# Fitting a nanobody to a DUF427 protein

A tryptophan in a loop near the N-terminus is the landmark of this site, offering a broad aromatic face to a binder. The target is a DUF427 domain-containing protein from Pseudomonadota, and the binder is a 122-residue nanobody. All structures and effects described here come from computer prediction, and none is measured.

Target sequence: MSKSPGHQQWPEHKVQEQHLDQRVQVEINDEVVTESNDVIKVDEDHCPSRYYFPRSDVRMDKLEQSPATTKCPFKGAAHYYHLNLGDKKFEDAVWTYEEPYEEHRELKDRLAFYDDKFPDIHIELGYQE

Starting nanobody: QVQLVESGGGLVQAGGSLRLSCAASGSISSYHTVGWYRQAPGKQRELVAVIFYGIYRDYADSVEGRSTISSDNAKNTVYLQLSSLKPEDTAVYYCNANEHEHFAVTTADGYWGQGTQVTVSS

A model of the two together, with the target as the first chain:
Amino acid sequence: MSKSPGHQQWPEHKVQEQHLDQRVQVEINDEVVTESNDVIKVDEDHCPSRYYFPRSDVRMDKLEQSPATTKCPFKGAAHYYHLNLGDKKFEDAVWTYEEPYEEHRELKDRLAFYDDKFPDIHIELGYQE
Amino acid sequence: QVQLVESGGGLVQAGGSLRLSCAASGSISSYHTVGWYRQAPGKQRELVAVIFYGIYRDYADSVEGRSTISSDNAKNTVYLQLSSLKPEDTAVYYCNANEHEHFAVTTADGYWGQGTQVTVSS
Repeated sequence: MSKSPGHQQWPEHKVQEQHLDQRVQVEINDEVVTESNDVIKVDEDHCPSRYYFPRSDVRMDKLEQSPATTKCPFKGAAHYYHLNLGDKKFEDAVWTYEEPYEEHRELKDRLAFYDDKFPDIHIELGYQE
Repeated sequence: QVQLVESGGGLVQAGGSLRLSCAASGSISSYHTVGWYRQAPGKQRELVAVIFYGIYRDYADSVEGRSTISSDNAKNTVYLQLSSLKPEDTAVYYCNANEHEHFAVTTADGYWGQGTQVTVSS
């Protein structure tokens, strides 16, 4: 498996994926916007944990495409969505990798929520069934 | 929160060199990414070079091989050395600092300086 550009320069930086056995939900202002038992948790050095949800489990009708893009040296180019709930708009609160680097191909098209930037976004790990 | 001030721009002949400085009012080491961007008249702002956690460096194709980004945490300053300058390098150069583990490509996120003009004559 080829190394990402980031790992080519900084091989010690850890980016670890874990398929969770738990149900995970995202709640915003007492409304559940996603719930999934198919979540990949990413633990990256110096970063908060990130939870990547399949699109089939996300309320996509609440997402509006954003022109914003960013790049992670380890995961690839990220594209963003705004999250719209009632009269509130959480700008660029959701991102996805449409073409992640080979090391992180499992993240392709999954959605992550920017809960450290937006305190109203709560990610909760539930019980295993 | 940080204020960023760029310096080191000016008029230079093609083939010359410049070193741009981005001085921060606070600790630059608390930001995950620091990058140099440029905007030529009538064009969109584009990434020139980025330093990620003080270790990973990346460059736009247009400056690859003739630019070096570096940092001096003791001085809270990030540098962009440009050499073999071309007229197409003429632009306002901006510094950006960001706390996200992603660096900006098309977003205005993070903290921006006021810019420094670089003009390359033929």

Numbering runs sequentially along each chain and follows no antibody scheme. The nanobody's CDR2 loop lies by the target's Gln9, Trp10 and Pro73. Its CDR3 runs along the target strand from Thr69 to Cys72 and reaches toward Tyr80 and Trp95. Every mutation is in the nanobody, and each mutant is built on and compared with the current lead, initially the starting design.

## 1. Valine 105 to tyrosine

Val105, in CDR3, pairs its backbone with the target's Thr69 and rests against Thr69, Thr70 and Lys71. The tyrosine mutant looks like a worse binder than the current lead in the prediction.

Tyr105 gains a hydrogen bond to the target's Lys71, but the backbone pairing goes, as do the bonds from the neighbouring Thr106 to the backbone of the target's Pro67 and Thr69. The large ring probably pulls the loop off the strand.

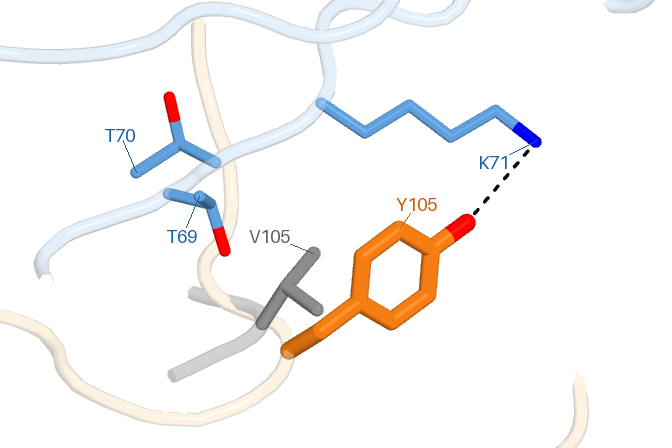
Valine 105 to tyrosine, with the old side chain gray, the new one orange, and the target's Thr69, Thr70 and Lys71 blue. Here and below, any dashes link polar atoms that lie close in one sampled model; the description keeps to bonds found in a majority of the models.

## 2. Tyrosine 56 to methionine, phenylalanine 103 to tryptophan

Tyr56, in CDR2, lies against the target's Pro5, Gly6, Gln9 and Pro73. Phe103, in CDR3, touches the target's Lys71 and Pro73 and pairs with the Lys71 backbone. Predicted binding is severely impaired.

The mutant cannot be placed reliably, so there are no new contacts to read. Either the loss of a flat ring or the addition of a bulkier one could be responsible.

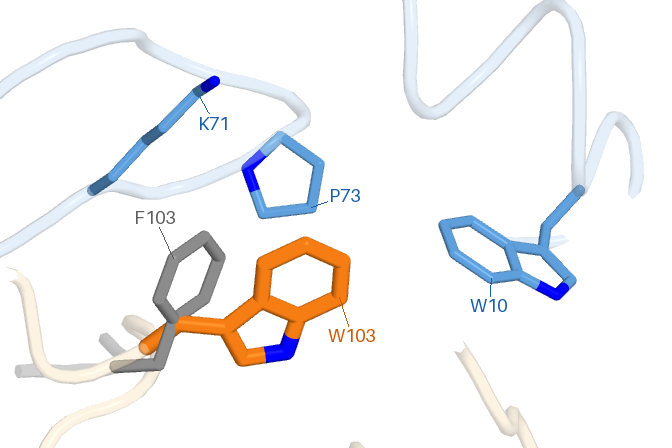
Phenylalanine 103 to tryptophan, with the target's Trp10, Lys71 and Pro73.

## 3. Threonine 33 to alanine, glutamate 101 to proline

Thr33, in CDR1, has no lasting contact with the target. Glu101 touches the target's Cys47 and forms a salt bridge with Arg50, but also sits near the like-charged Glu44. Computed affinity is about unchanged, and the current lead stays.

Ala33 makes no steady contact either, while Pro101 rests on the target's Glu44 and Cys47. The nanobody's His102 loses its hold on the target's Cys72 and Tyr80. Relief from charge repulsion may offset these losses and that of the salt bridge.

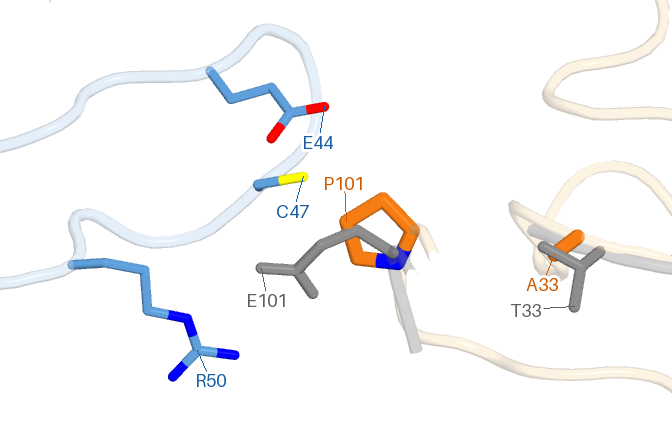
Glutamate 101 to proline and threonine 33 to alanine, with the target's Glu44, Cys47 and Arg50.

## 4. Tyrosine 56 to methionine, threonine 106 to tryptophan

Tyr56 covers the target's short helix and Pro73, while Thr106 hydrogen-bonds to the target's Pro67 backbone and to Thr69. The prediction classes this mutant as strongly affinity-reducing.

No dependable binding mode emerges. Met56 is shared with mutant 2, which makes it a suspect, but replacing a small hydroxyl-bearing residue with tryptophan could be damaging too.

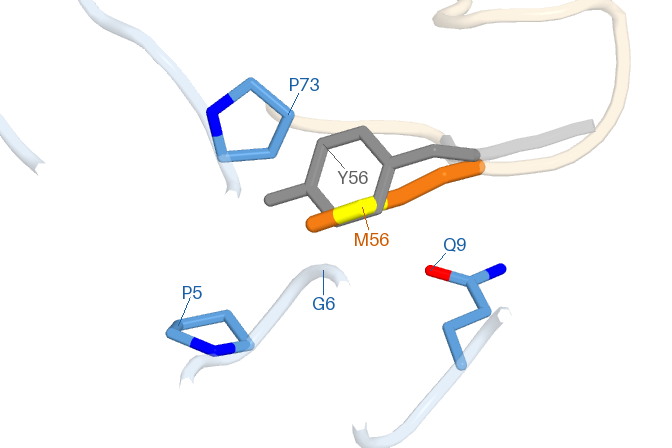
Tyrosine 56 to methionine, with the target's Pro5, Gly6, Gln9 and Pro73.

## 5. Tyrosine 56 to lysine

Here only Tyr56 changes, the ring that meets the target's Pro5, Gly6, Gln9 and Pro73. The mutant is expected to be a far worse binder than the current lead.

Its position on the target is again uncertain, and this time one mutation suffices. Proline and glycine make good surfaces for an aromatic ring, which a flexible lysine or methionine probably cannot imitate.

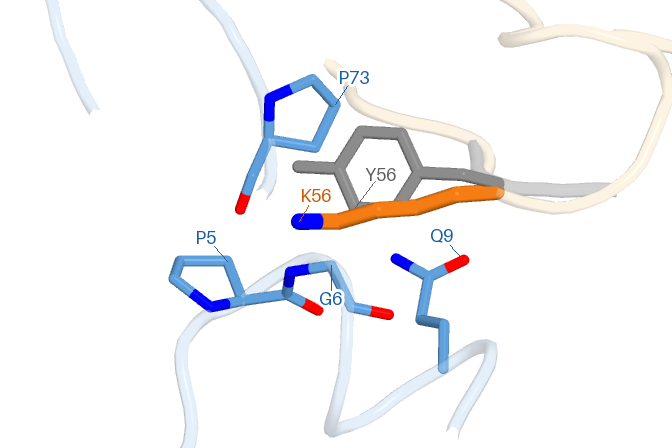
Tyrosine 56 to lysine, overlaid on the current lead's pose, with the target's Pro5, Gly6, Gln9 and Pro73.

## 6. Tyrosine 53 to leucine

Tyr53, in CDR2, sits against the target's Trp10 and His46. Modelled binding is improved, and this mutant becomes the current lead.

Leu53 keeps the same partners. The nanobody's Phe52 now reaches the target's Trp10 and its His102 reaches Lys71, although Tyr56 leaves the target's Pro5. A smaller hydrophobic side chain seems to let the loops settle more snugly.

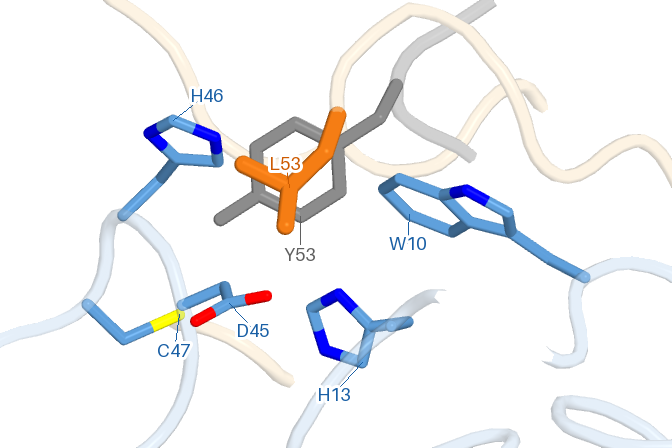
Tyrosine 53 to leucine, with the target's Trp10, His13, Asp45, His46 and Cys47.

## 7. Histidine 32 to asparagine, histidine 100 to glycine

In the current lead, His32 bonds to the target's His46 backbone and touches Cys47. His100 hydrogen-bonds to the target's Tyr80 and leans on Trp95 and Tyr114. Predicted affinity is greatly diminished.

Asn32 only grazes the target's His46, and Gly100 scarcely reaches Tyr114. The nanobody's His102 also loses its bond to the target's Thr70 and its packing against Tyr97. Glycine probably leaves a gap among the aromatics, though either mutation may contribute.

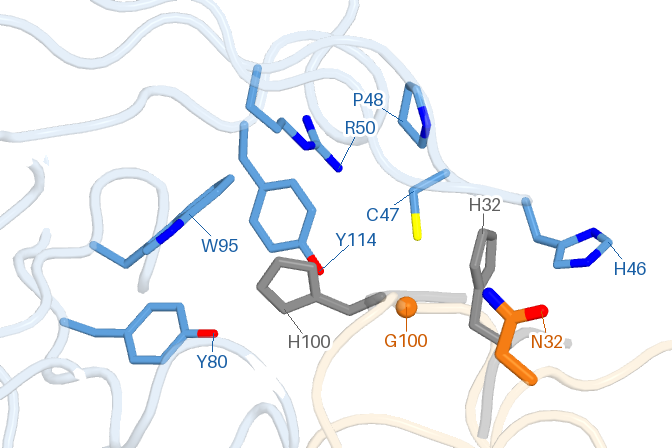
Histidine 100 to glycine and histidine 32 to asparagine, with target residues including His46, Cys47, Tyr80, Trp95 and Tyr114.

## 8. Arginine 57 to asparagine, threonine 106 to isoleucine

Arg57 makes a backbone hydrogen bond to the target's Gln9, and Thr106 bonds to the target's Pro67 and Thr69. This pair is computed to be strongly affinity-reducing.

Both new residues make only faint contact, and the nanobody's Phe52 and Leu53 come away from the target's Trp10. Isoleucine branches like threonine but lacks its hydroxyl, a plausible cost that cannot be separated from the effect of Asn57.

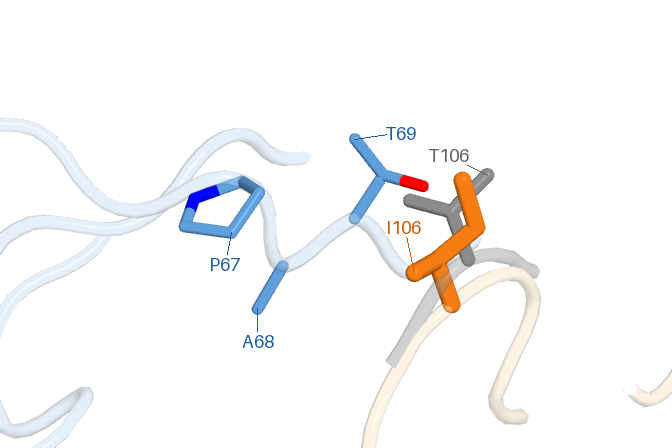
Threonine 106 to isoleucine, with the target's Pro67, Ala68 and Thr69.

## 9. Histidine 32 to serine, valine 105 to asparagine

His32 meets the target's His46 and Cys47, while Val105 lies along the target's Thr69 and Thr70. In the model, this mutant looks like a far worse binder than the current lead.

No trustworthy complex is obtained. Serine may be too short to replace histidine, and asparagine too polar to replace valine.

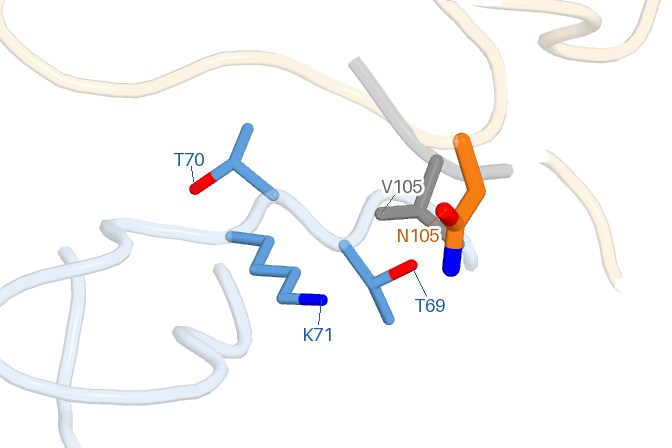
Valine 105 to asparagine, with the target's Thr69, Thr70 and Lys71.

## 10. Isoleucine 55 to valine, phenylalanine 103 to arginine

Ile55 touches the target's Trp10, and Phe103 sits against the target's Lys71 and Pro73. Binding is predicted to be badly impaired.

Val55 still reaches Trp10. Arg103 lies against the target's Thr70 and Lys71, without the Pro73 contact or the backbone pairing, and the nanobody's Phe52 leaves the target's Trp10 and Phe74. A positive charge beside a lysine is a plausible problem, though Val55 is not tested separately.

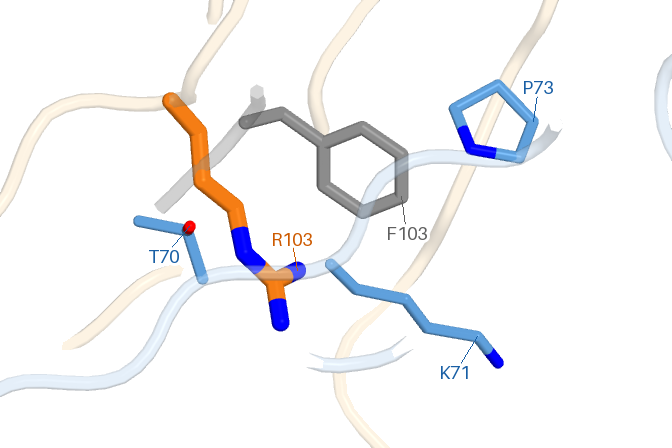
Phenylalanine 103 to arginine, with the target's Thr70, Lys71 and Pro73.

## 11. Phenylalanine 103 to tyrosine

This mutation adds a hydroxyl to the ring that touches the target's Lys71 and Pro73. Expected affinity is diminished relative to the current lead.

Tyr103 keeps those contacts and the backbone pairing. However, the nanobody's Phe52 loses the target's Trp10, and its His102 loses Lys71. The contacts at position 103 itself do not explain the decline.

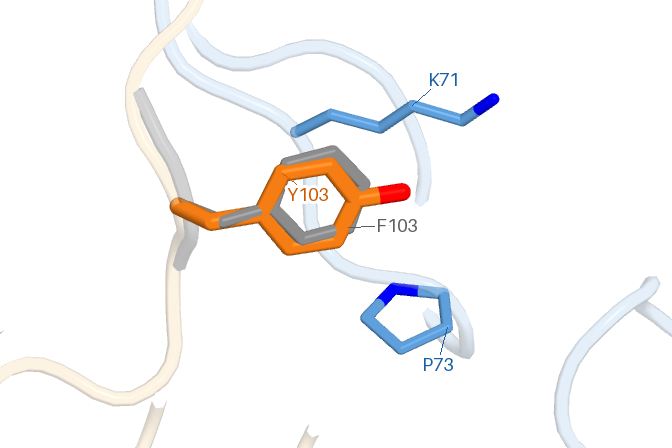
Phenylalanine 103 to tyrosine, with the target's Lys71 and Pro73.

## 12. Isoleucine 55 to arginine, arginine 57 to threonine

Ile55 rests on the target's Trp10, and Arg57 uses its backbone to bond to the target's Gln9. The prediction classes the pair as affinity-enhancing, and this mutant becomes the current lead.

Arg55 and Thr57 keep the same partners, so the contacts leave the gain unexplained. Arginine can form a cation–π interaction with tryptophan, and a backbone bond need not depend on a long side chain, but neither mutation can be credited alone.

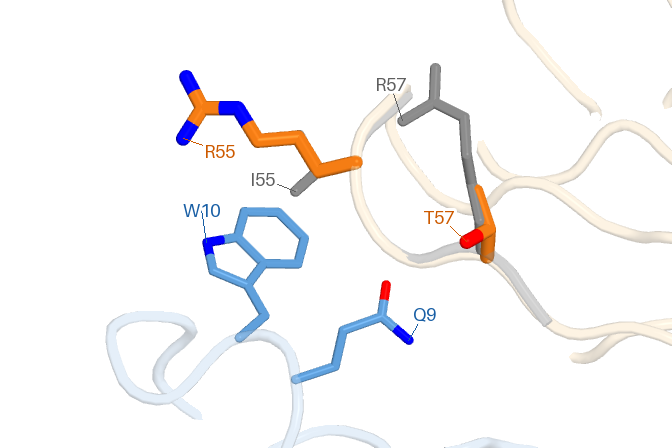
Isoleucine 55 to arginine and arginine 57 to threonine, with the target's Gln9 and Trp10.

## 13. Glutamate 101 to proline, threonine 107 to glycine

Glu101 touches the target's Cys47 and bridges to Arg50, near Glu44. Thr107 only brushes the target's Ala68, Thr69, Thr70 and Asp92. The mutant is modelled as a worse binder than the current lead.

Pro101 keeps only Cys47, and Gly107 has no lasting partner. The nanobody's His100 loses the target's Tyr80 and Trp95, and its His102 loses the bond to Thr70. Since proline is tolerated in mutant 3, the difference may come from a floppier loop with glycine or from the changed background.

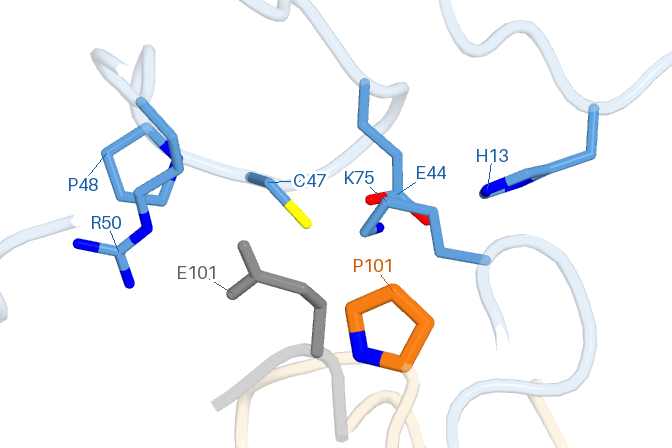
Glutamate 101 to proline, with target residues including Glu44, Cys47 and Arg50.

## 14. Histidine 100 to glycine, glycine 110 to aspartate

His100 engages the target's Tyr80, Trp95 and Tyr114, whereas Gly110 makes no steady contact. Computed binding is severely impaired.

Neither new residue holds on to the target, and the salt bridge from the nanobody's Asp109 to the target's Lys117 disappears. Together with mutant 7, this suggests that the His100 ring matters, although its removal is not isolated in either.

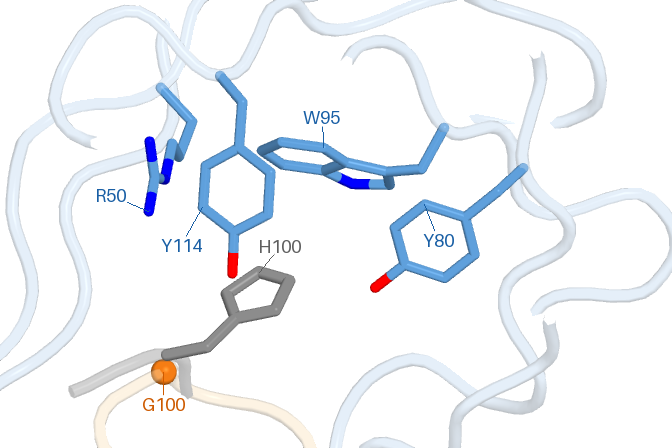
Histidine 100 to glycine, with the target's Arg50, Tyr80, Trp95 and Tyr114.

## 15. Threonine 57 to proline, threonine 106 to isoleucine

Thr57 bonds to the target's Gln9, and Thr106 to the target's Pro67 and Thr69. Predicted affinity falls far below that of the current lead.

The nanobody shifts on the target. Pro57 only skims the target's Trp10, Ile106 loses steady contact, and Leu53 leaves the target's Trp10 and His46 for Cys47. Proline has no backbone NH and isoleucine no hydroxyl, so each could loosen an anchor.

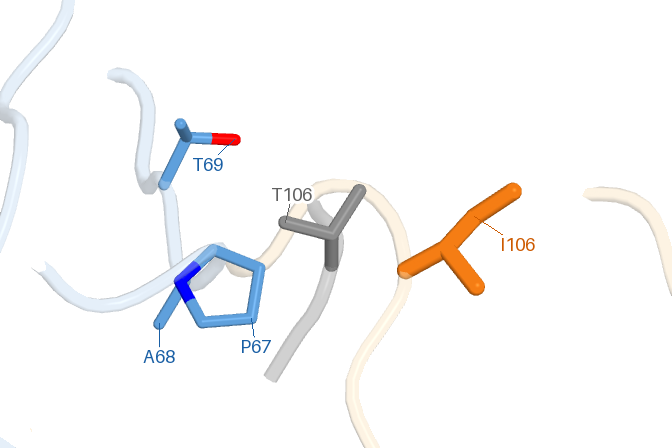
Threonine 106 to isoleucine, with the target's Pro67, Ala68 and Thr69.

## 16. Valine 105 to asparagine

Val105, which pairs with the target's Thr69 and touches Thr69 and Thr70, now changes alone. The mutation is predicted to be strongly affinity-reducing.

Asn105 touches only Thr70, and the pairing is gone. The nanobody's His100 loses the target's Tyr80 and Trp95, and a new salt bridge from its Asp58 to the target's Lys71 does not compensate. Valine's compact, β-branched shape probably supports strand pairing better than asparagine or tyrosine does.

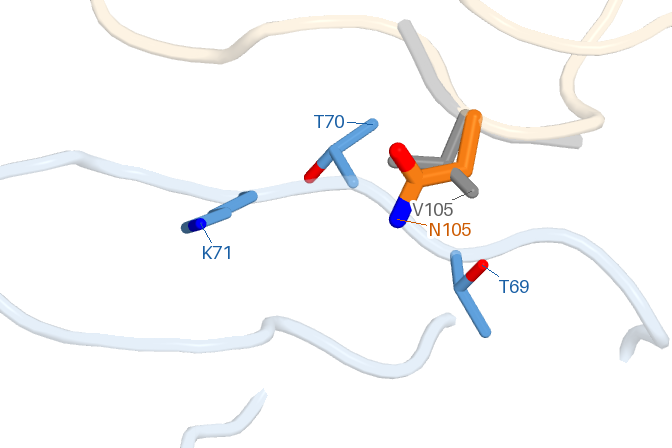
Valine 105 to asparagine, with the target's Thr69, Thr70 and Lys71.

## 17. Asparagine 98 to phenylalanine, phenylalanine 103 to tyrosine

Asn98 hardly reaches the target's Tyr114. Phe103 pairs with the target's Lys71 backbone and touches Pro73. This mutant is expected to bind better and becomes the current lead.

Phe98 rests on the target's Thr70, and Tyr103 keeps the pairing while lying against Lys71 and Pro73. The nanobody's Thr107 gains a backbone bond with the target's Thr69. Tyr103 alone is unfavourable in mutant 11, so Phe98 may be helping, but the background differs and Phe98 is never tested alone.

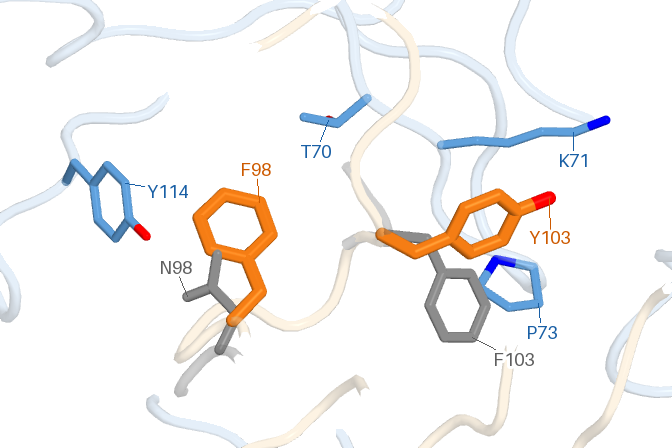
Phenylalanine 103 to tyrosine and asparagine 98 to phenylalanine, with the target's Thr70, Lys71, Pro73 and Tyr114.

## What the target asks of a binder

Mutant 17 is the best design overall, carrying Leu53, Arg55, Thr57, Phe98 and Tyr103. It is predicted to bind far better than the starting nanobody, and its interface is modelled with confidence.

Final nanobody: QVQLVESGGGLVQAGGSLRLSCAASGSISSYHTVGWYRQAPGKQRELVAVIFLGRYTDYADSVEGRSTISSDNAKNTVYLQLSSLKPEDTAVYYCNAFEHEHYAVTTADGYWGQGTQVTVSS

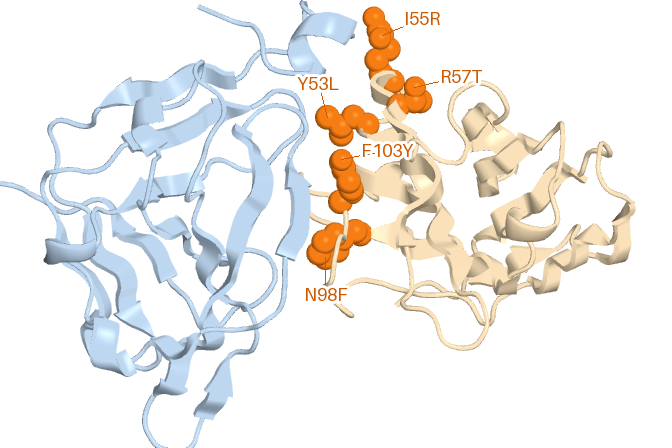
The final complex, with the target pale blue, the nanobody pale orange, and side chains that differ from the start as orange spheres.

In CDR2, the predictions favor the ring of Tyr56 against the target's helix and Pro73, and leucine over tyrosine at position 53, beside the target's Trp10. Phe52 shares that tryptophan surface, and Arg55 and Thr57 are favored as a pair.

In CDR3, they favor backbone pairing with the target's Thr69 and Lys71, supported by a compact Val105, a hydrogen-bonding Thr106 and a phenyl or phenol ring at 103, with tyrosine favored only in the design containing Phe98. His100 and the unmutated His102 supply polar rings for the target's aromatic patch around Tyr80 and Trp95, while His32 of CDR1 holds the target's His46 backbone. The Glu101 salt bridge appears less essential.

The clearest things to avoid are lysine at 56 and tyrosine or asparagine at 105. Paired mutations also warn against methionine at 56, glycine at 100, tryptophan or arginine at 103, and removing the hydroxyl at 106. In these predictions, a new side-chain bond does not make up for lost pairing with the target's strand.